# Side-chain substitutions in a minibinder against a bacterial TNase-like domain-containing protein

The target was a bacterial TNase-like domain-containing protein.

Target sequence: MTRVTDGDTIQVKAGGTKTTVRLVGIDAPEVSRSKNQPGQPFGKAATKYLAALVLNKTVAIKSYGPDRYGRTLAEVVLDNRIVNIEMIQAGLSEGYRGKPASGLDMAPYRKAEEEAKAAKRGMWVLGEKYVSPRDWRRMKDQLTPDSLHTTGFERF

Starting binder sequence: QSKRERNLEAMKELFERLKENGIDLPEEEKEFLKLLPELGEGDQKWFVKVFRSALKRYEKGEINAKQLKKKLKIMEKFMKLSVLNNQ

Modelled complex:
């Protein structure tokens, strides 16, 4: 594993090839990819936490196929732990709200989220101030000055 | 004049331009001017840019006053969230 891009995206290296992995089943708070754009609360914390879990470690990838952007949708497994679920357990990601990847069991993801909420871990301390990553992306799209909006697509 | 001072002055100017267009939003102005200094310089610049763009569209008749006010309300919510992120 060579890089963590945000709280749900990593780059891994195998045999000299770099692959972008999107952690399936979760949606992490947005980080800013440009110095002139705001990021979401806990976005940097989620990125940092994921990096602490996986950076410079050999992980197993359980693939659920590519997304529309060419990223590998996968569960990232380390020492028999599913890193995707650990992000939710820490309150640094929510369960993915869209259609689950075919074959993915979302039940442990939903359970981990409910437990993180009940314990007010990570972003769940925000209470009424909490805004989902999906809603953050929708609000940002409504503020863009472009003549064409991409309203109907969620960021993956 | 520092970049942060320029951003603050730009925001004040934008609310003055709203008034010149017959739109007086004193509560929104108070909140924007309270929140903007709490943001990093890059975020300040982004919000000024977005506000200026929305106002230009209103002045061109591309959006109406209701749509402009809705965008400002969304900007305020974004600013509050961005202040949390900078803490």
């Amino acid at each position: 594993m060579t890089r963590v891009t945000d709280g749900d995206t990593i780059q891994v290296k195998a045999g000299g090839t770099k692959t972008t992995v999107r952690l399936v089943g979760i949606d992490a708070p947005e980080v800013s990819r440009s110095k002139n754009q705001p990021g979401q609360p806990f976005g940097k914390a989620a990125t940092k936490y994921l990096a602490a879990l996986v950076l410079n470690k050999t992980v197993a990838i359980k693939s659920y196929g590519p997304d529309r952007y060419g990223r590998t949708l996968a569960e990232v497994v380390l020492d028999n732990r599913i890193v995707n679920i650990e992000m939710i357990q820490a309150g640094l990601s929510e369960g993915y709200r869209g259609k689950p990847a075919s074959g993915l069991d979302m039940a442990p993801y939903r359970k981990a989220e409910e437990e993180a909420k009940a314990a007010k871990r990570g972003m769940w301390v925000l209470g009424e101030k909490y805004v989902s990553p999906r809603d953050w992306r929708r609000m940002k799209d409504q503020l863009t000055p472009d003549s064409l909006h991409t309203t109907g697509f969620e960021r993956f | 004049q520092s970049k942060r001072e320029r951003n603050l002055e730009a925001m004040k100017e934008l609310f003055e331009r709203l008034k010149e267009n017959g739109i007086d939003l004193p509560e929104e102005e108070k909140e924007f001017l309270k929140l903007l200094p709490e943001l990093g310089e890059g975020d300040q610049k982004w919000f000024v840019k977005v506000f200026r763009s929305a106002l230009k569209r209103y002045e061109k008749g591309e959006i109406n006053a209701k749509q402009l006010k809705k965008k400002l309300k969304i900007m305020e919510k974004f600013m509050k969230l961005s202040v949390l992120n900078n803490q």

All structures and binding effects described here were computed, not measured.

## Step 1: Binder positions 50 and 81

Valine 50 was changed to proline and leucine 81 to threonine. Val50, in helix 3, had rested on the target's Leu143, and Leu81, in helix 4, on its Pro41, Val131 and Trp136.

The result was a large predicted loss, with no reliable binding arrangement. Proline may have disrupted the helix, and threonine offered less hydrophobic surface.

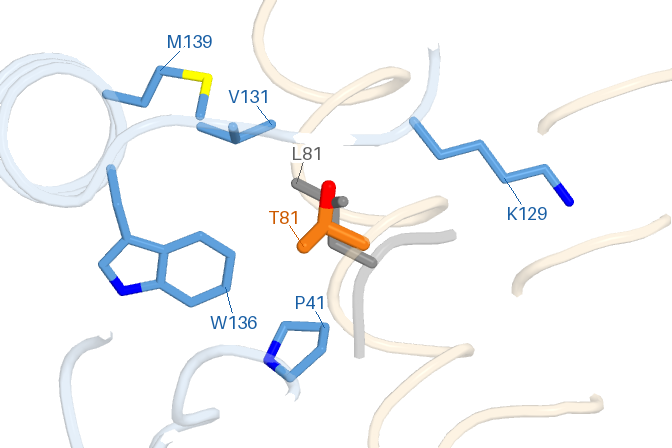
Leucine 81 to threonine near target Pro41, Val131 and Trp136, with the old side chain gray, the new one orange and target residues blue. The close-ups each come from a single predicted structure, whose polar contacts are dashed; the text follows the consensus of the predictions, so the two can differ.

## Step 2: Binder positions 53 and 78

Serine 53 became lysine and phenylalanine 78 became arginine. Ser53 had only grazed the target's Pro145, whereas Phe78 lay against its Pro38, Trp136, Met139, Lys140 and Leu143.

The pair was expected to hurt badly, and the binder could not be placed with confidence. A charge in Phe78's largely nonpolar surroundings was the likelier cause.

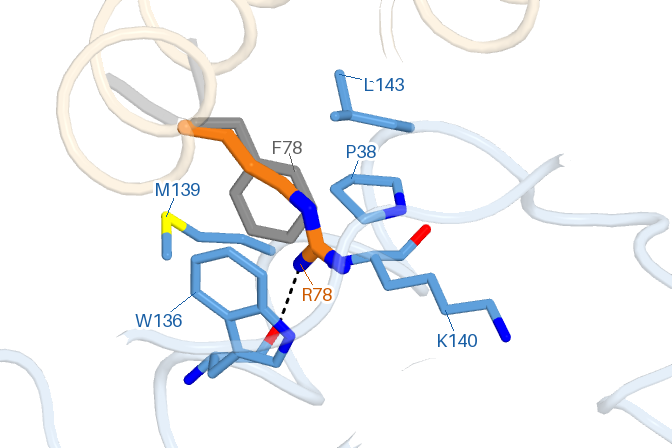
Phenylalanine 78 to arginine, with target Pro38, Trp136, Met139, Lys140 and Leu143.

## Step 3: Binder positions 50 and 75

This step changed valine 50 to tyrosine and methionine 75 to tryptophan. Both original side chains had touched the target's Leu143.

A large predicted loss followed, leaving no trustworthy model of the complex. Two bulky rings probably overcrowded the space around that leucine.

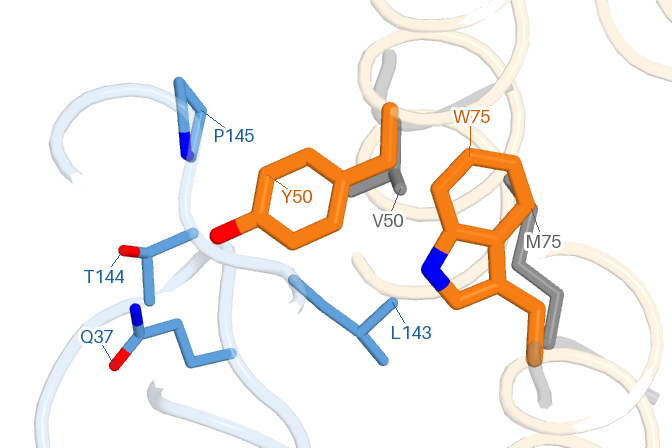
Valine 50 to tyrosine and methionine 75 to tryptophan, near target Leu143, Thr144 and Pro145.

## Step 4: Binder positions 46 and 85

Tryptophan 46 went to arginine and asparagine 85 to alanine. Trp46 had covered the target's Asn36, Gln37, Pro38 and Leu143. Asn85 had hydrogen-bonded to the backbone of target Gly39 and touched Gln40 and Pro41.

The predicted loss was large, and no dependable binding mode emerged. Removing tryptophan's broad ring may have been costly, but this step could not separate the substitutions.

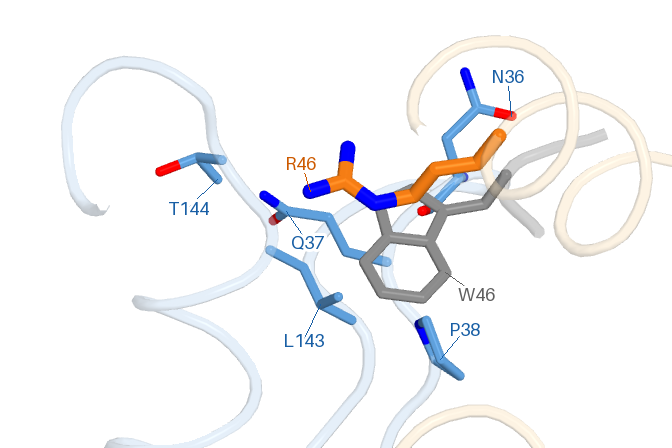
Tryptophan 46 to arginine, beside target Asn36, Gln37, Pro38 and Leu143.

## Step 5: Binder position 81

The only substitution was leucine 81 to tyrosine, where the binder met the target's Pro41, Val131 and Trp136.

It was expected to hurt. Tyr81 kept those partners and also reached target Lys129, hydrogen-bonding to its backbone. The added contact did not explain the loss; perhaps the rigid, polar-tipped ring fitted less well than leucine.

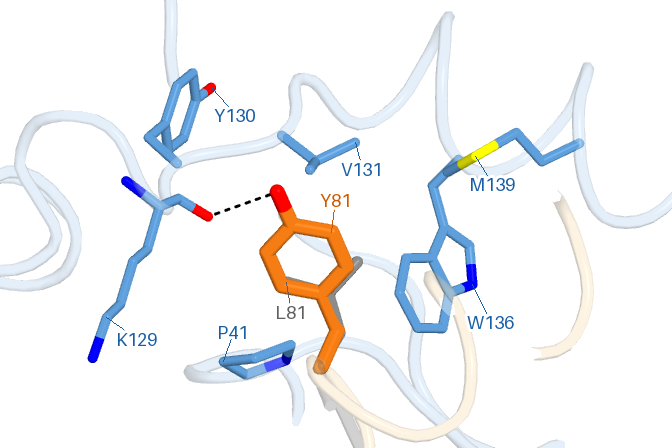
Leucine 81 to tyrosine, with target Pro41, Lys129, Val131 and Trp136.

## Step 6: Binder positions 47, 81 and 82

Phenylalanine 47 became tyrosine, leucine 81 became phenylalanine and serine 82 became proline. On the target, Phe47 had touched Pro38, Leu81 its usual three partners, and Ser82 only the edges of Pro38 and Trp136.

Together they gave a large predicted loss and an uncertain placement. Proline, lacking a backbone NH, may have distorted helix 4, although either ring could have contributed.

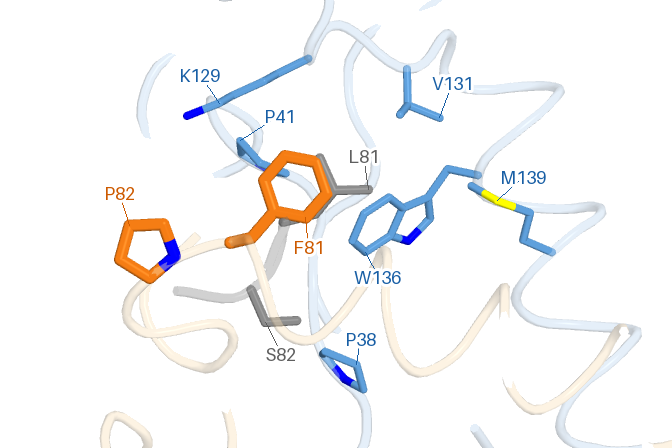
Leucine 81 to phenylalanine and serine 82 to proline, near target Pro38, Pro41, Val131 and Trp136.

## Step 7: Binder position 73

Lysine 73, which had no lasting contact with the target, was changed to glutamine.

Predicted binding was essentially unchanged, so the starting design remained the running best. Gln73 also stayed clear of the target, suggesting that this charge mattered little.

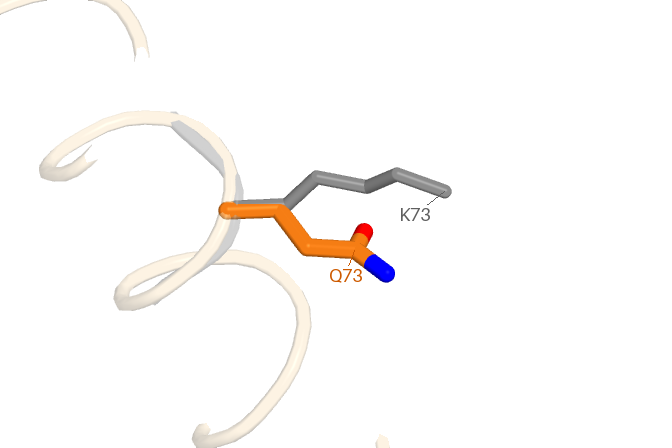
Lysine 73 to glutamine, with no target residue near enough to draw.

## Step 8: Binder positions 43 and 47

Aspartate 43 went to methionine and phenylalanine 47 to arginine. Both had leaned on the target's Pro38.

This was expected to hurt severely, and the modelled complex became unreliable. Arginine was plausibly a poor partner for a nonpolar proline ring, though methionine's share was unknown.

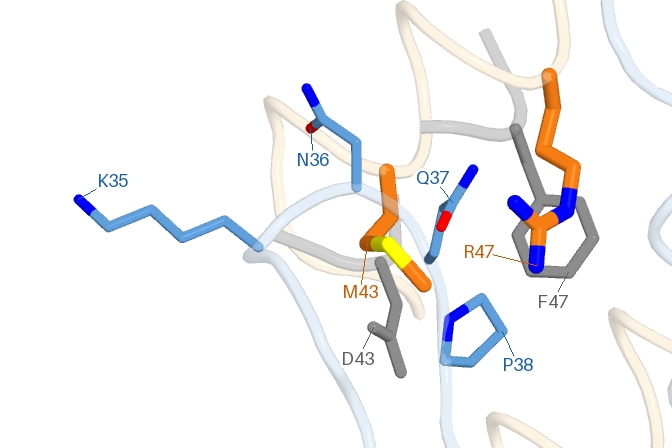
Aspartate 43 to methionine and phenylalanine 47 to arginine, beside the target loop from Lys35 to Pro38.

## Step 9: Binder positions 25 and 82

Leucine 25 became valine and serine 82 became alanine. Leu25 sat in a loop with no regular target contact, while Ser82 brushed the target's Pro38 and Trp136.

The pair brought a predicted gain and became the running best. Val25 stayed off the interface and Ala82 barely reached target Pro38, so contacts offered no explanation. Alanine's preference for helices may have steadied helix 4.

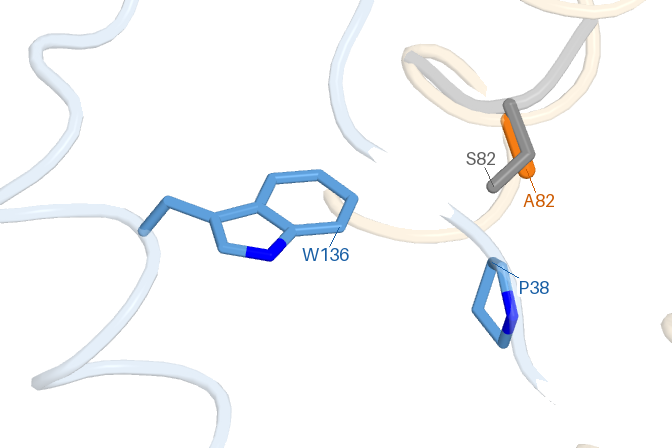
Serine 82 to alanine, with target Pro38 and Trp136.

## Step 10: Binder position 46

Tryptophan 46 was changed to methionine. In the running best, its ring lay along the target's Asn36, Gln37 and Pro38.

This substitution alone caused a large predicted loss, with no convincing placement of the binder. Since methionine and, earlier, arginine both accompanied such losses, the position probably needed a broad, flat surface.

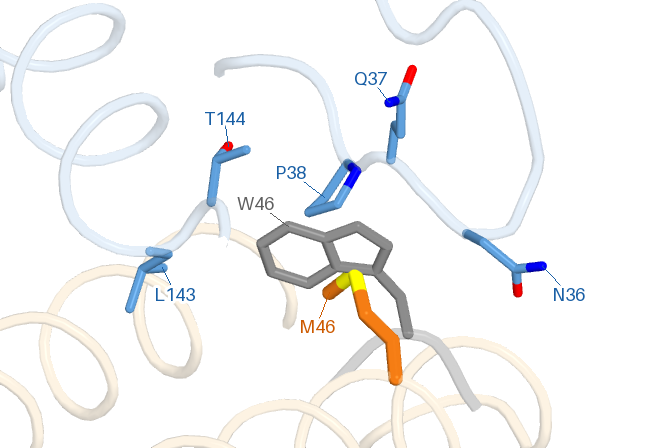
Tryptophan 46 to methionine, near target Asn36, Gln37 and Pro38.

## Step 11: Binder positions 49 and 81

Lysine 49 went to arginine and leucine 81 to alanine. Lys49 had touched the target's Leu148, and Leu81 its Pro41, Val131 and Trp136.

The combination was expected to hurt. Arg49 left Leu148 and merely skimmed target Asn36, while Ala81 retained only Trp136. Thinner packing at either site could have been responsible.

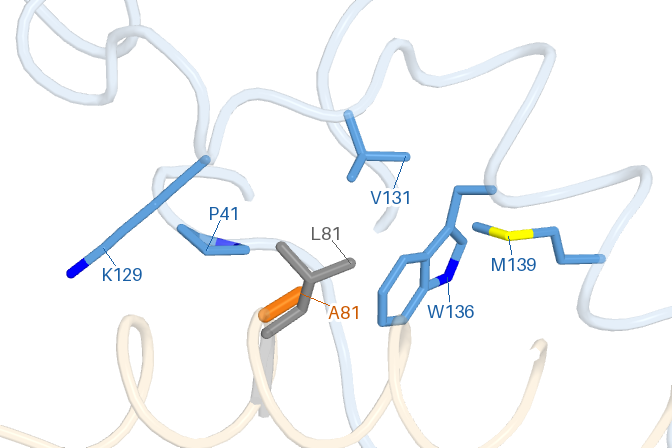
Leucine 81 to alanine, with target Pro41, Val131 and Trp136.

## Step 12: Binder positions 47, 75 and 81

Phenylalanine 47 became leucine, methionine 75 became histidine and leucine 81 became alanine. Their target partners had been Pro38 for Phe47, Leu143 for Met75, and Pro41, Val131 and Trp136 for Leu81.

The predicted loss was large. Leu47 lost its contact, the more polar His75 stayed on Leu143, and Ala81 kept only Trp136. The binder's Leu84 picked up target Pro41, apparently too little to offset the reduced hydrophobic packing.

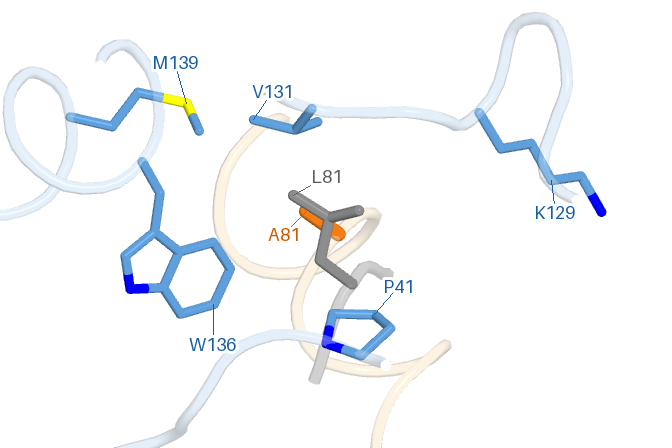
Leucine 81 to alanine, near target Pro41, Val131, Trp136 and Met139.

## Step 13: Binder positions 81 and 85

This step changed leucine 81 to isoleucine and asparagine 85 to aspartate. Leu81 had met the target's Pro41, Val131 and Trp136, and Asn85 its Gly39 backbone, Gln40 and Pro41.

A predicted loss resulted. Ile81 kept all three partners and the binder's Trp46 gained target Leu143, but Asp85 held only Pro41 and lost the hydrogen bond. The new charge or isoleucine's different branching may have been unfavorable.

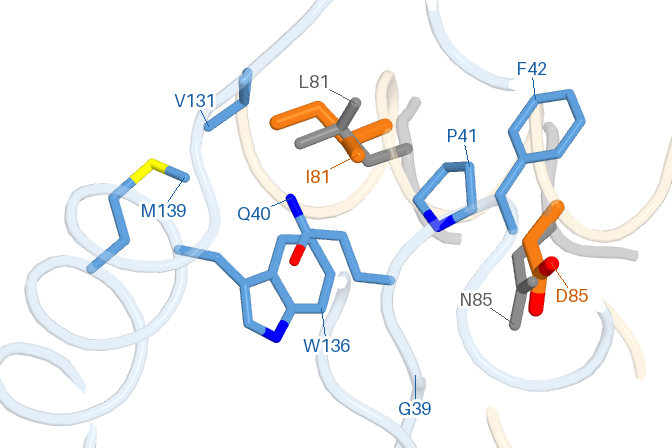
Leucine 81 to isoleucine and asparagine 85 to aspartate, with target Gly39, Gln40, Pro41, Val131 and Trp136.

## Step 14: Binder position 77

Lysine 77, which lay against the target's Met139, was changed to valine.

The substitution was expected to help and joined the running best. Val77 kept that contact, and the binder's Trp46 gained target Leu143. A compact nonpolar side chain probably suited methionine better than a flexible, charged one.

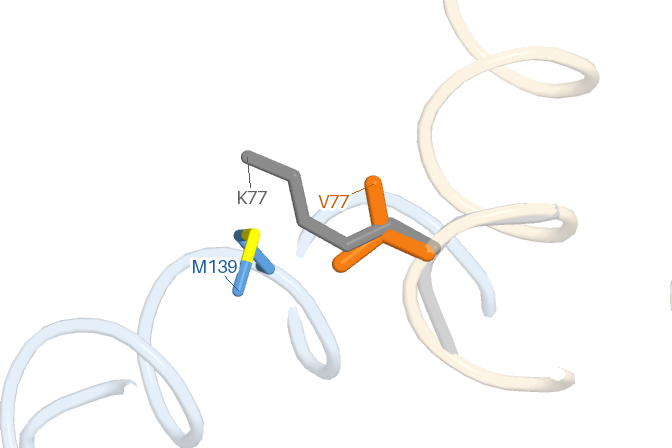
Lysine 77 to valine, beside target Met139.

## Step 15: Binder positions 53 and 85

Serine 53 became threonine and asparagine 85 became alanine. Ser53 had no consistent target contact, while Asn85 bonded to the backbone of target Gly39 and touched Gln40 and Pro41.

A predicted gain carried both forward. Thr53 made no firm contact here, and Ala85 kept only Pro41. The binder's Phe78 gained target Pro38 and its Leu84 gained Pro41, while its Trp46 lost target Thr144. Helix 4 may have settled closer to the target loop. The hydrogen bond was evidently dispensable, which pointed toward Trp46 in step 4 and away from the lost bond in step 13.

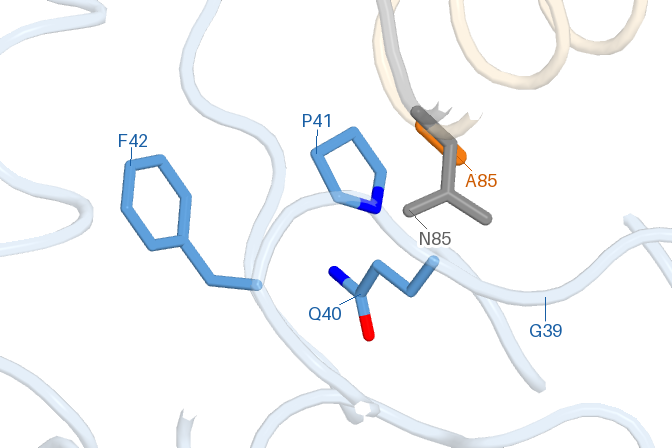
Asparagine 85 to alanine, with target Gly39, Gln40, Pro41 and Phe42.

## Step 16: Binder positions 21, 43 and 54

Asparagine 21 went to arginine, aspartate 43 to valine and alanine 54 to histidine. Only Asp43 had a steady target partner, Pro38.

The trio was expected to help and became the running best. Arg21 stayed off the interface, Val43 rested on Pro38, and His54 touched target Pro145 and hydrogen-bonded to the backbone of target Leu143. The binder's Phe47 lost Pro38. Valine's nonpolar surface and histidine's reach were both plausible contributors, but neither was tested alone.

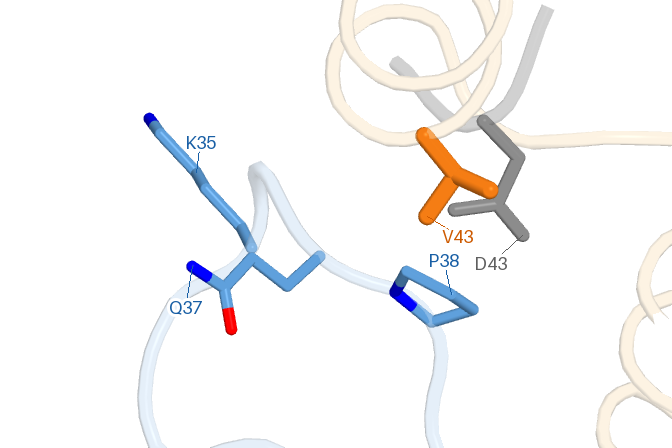
Aspartate 43 to valine, near target Lys35, Gln37 and Pro38.

## Step 17: Binder positions 3 and 81

Lysine 3 became arginine and leucine 81 became threonine. Lys3 had no regular target contact, and Leu81 now lay on the target's Pro41 and Val131.

The outcome was a predicted loss. Arg3 made no contact, Thr81 traded Val131 for target Trp136, and the binder's Ala85 gained target Gln40. Threonine was probably too short and polar for this patch.

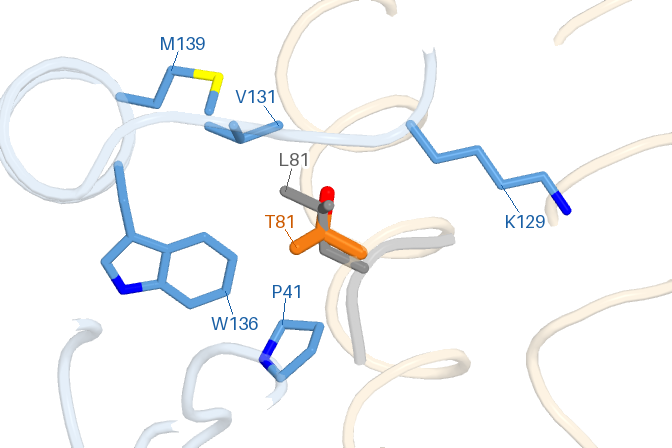
Leucine 81 to threonine, with target Pro41, Val131 and Trp136.

## Step 18: Binder positions 57 and 81

Arginine 57 went to tyrosine and leucine 81 to lysine. Arg57 had grazed the target's Pro145, and Leu81 had touched its Pro41 and Val131.

These were expected to hurt considerably. Tyr57 hydrogen-bonded to the backbone of target Asp146. Lys81 bonded to that of target Lys129 and touched Val131 and Trp136, but left Pro41. The binder's His54 lost target Pro145, and its Ile74 and Val77 both lost target Met139. The new bonds apparently did not repay the disturbed packing.

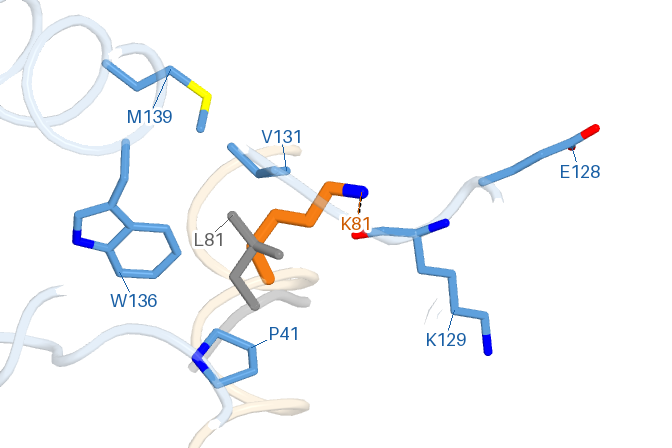
Leucine 81 to lysine, near target Pro41, Lys129, Val131 and Trp136.

## What the target wanted from a binder

The best design came from step 16 and retained the substitutions of steps 9, 14 and 15. It showed a large predicted gain over the start, with a confidently modelled interface.

Final binder sequence: QSKRERNLEAMKELFERLKERGIDVPEEEKEFLKLLPELGEGVQKWFVKVFRTHLKRYEKGEINAKQLKKKLKIMEVFMKLAVLANQ

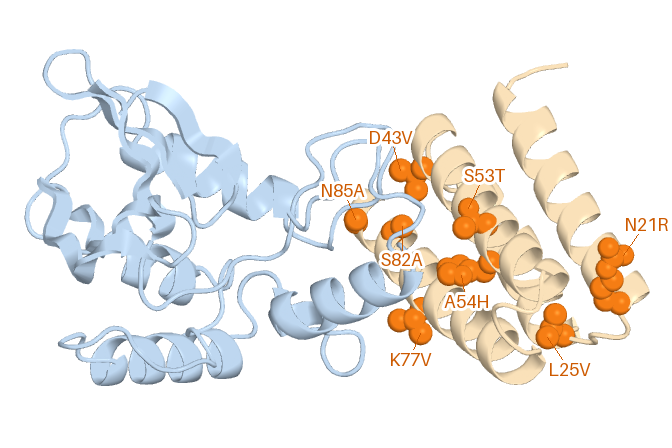
The final complex, with the target pale blue, the binder pale orange and side chains that differ from the start as orange spheres.

The predictions favored a mostly hydrophobic face on binder helices 3 and 4. Position 46 needed tryptophan's broad ring against target Gln37 and Pro38. The binder's Phe78 reached from target Pro38 to Trp136, Met139 and Leu143, while its Val50, Ile74 and Met75 surrounded Leu143. Leucine suited position 81, beside target Pro41 and Val131: every design replacing it fared worse, though only tyrosine was tried alone.

Around this core, the predictions favored valine at binder position 77 and, within combined substitutions, valine at 43, histidine at 54 and alanine at 82 and 85. The binder's His54 and Lys71 supplied hydrogen bonds to the target backbone at Leu143 and Gln142.

The predictions argued against prolines within these helices, arginine in place of the binder's aromatic residues at 46, 47 and 78, paired bulky rings beside target Leu143, and new hydrogen bonds made at the expense of nonpolar packing.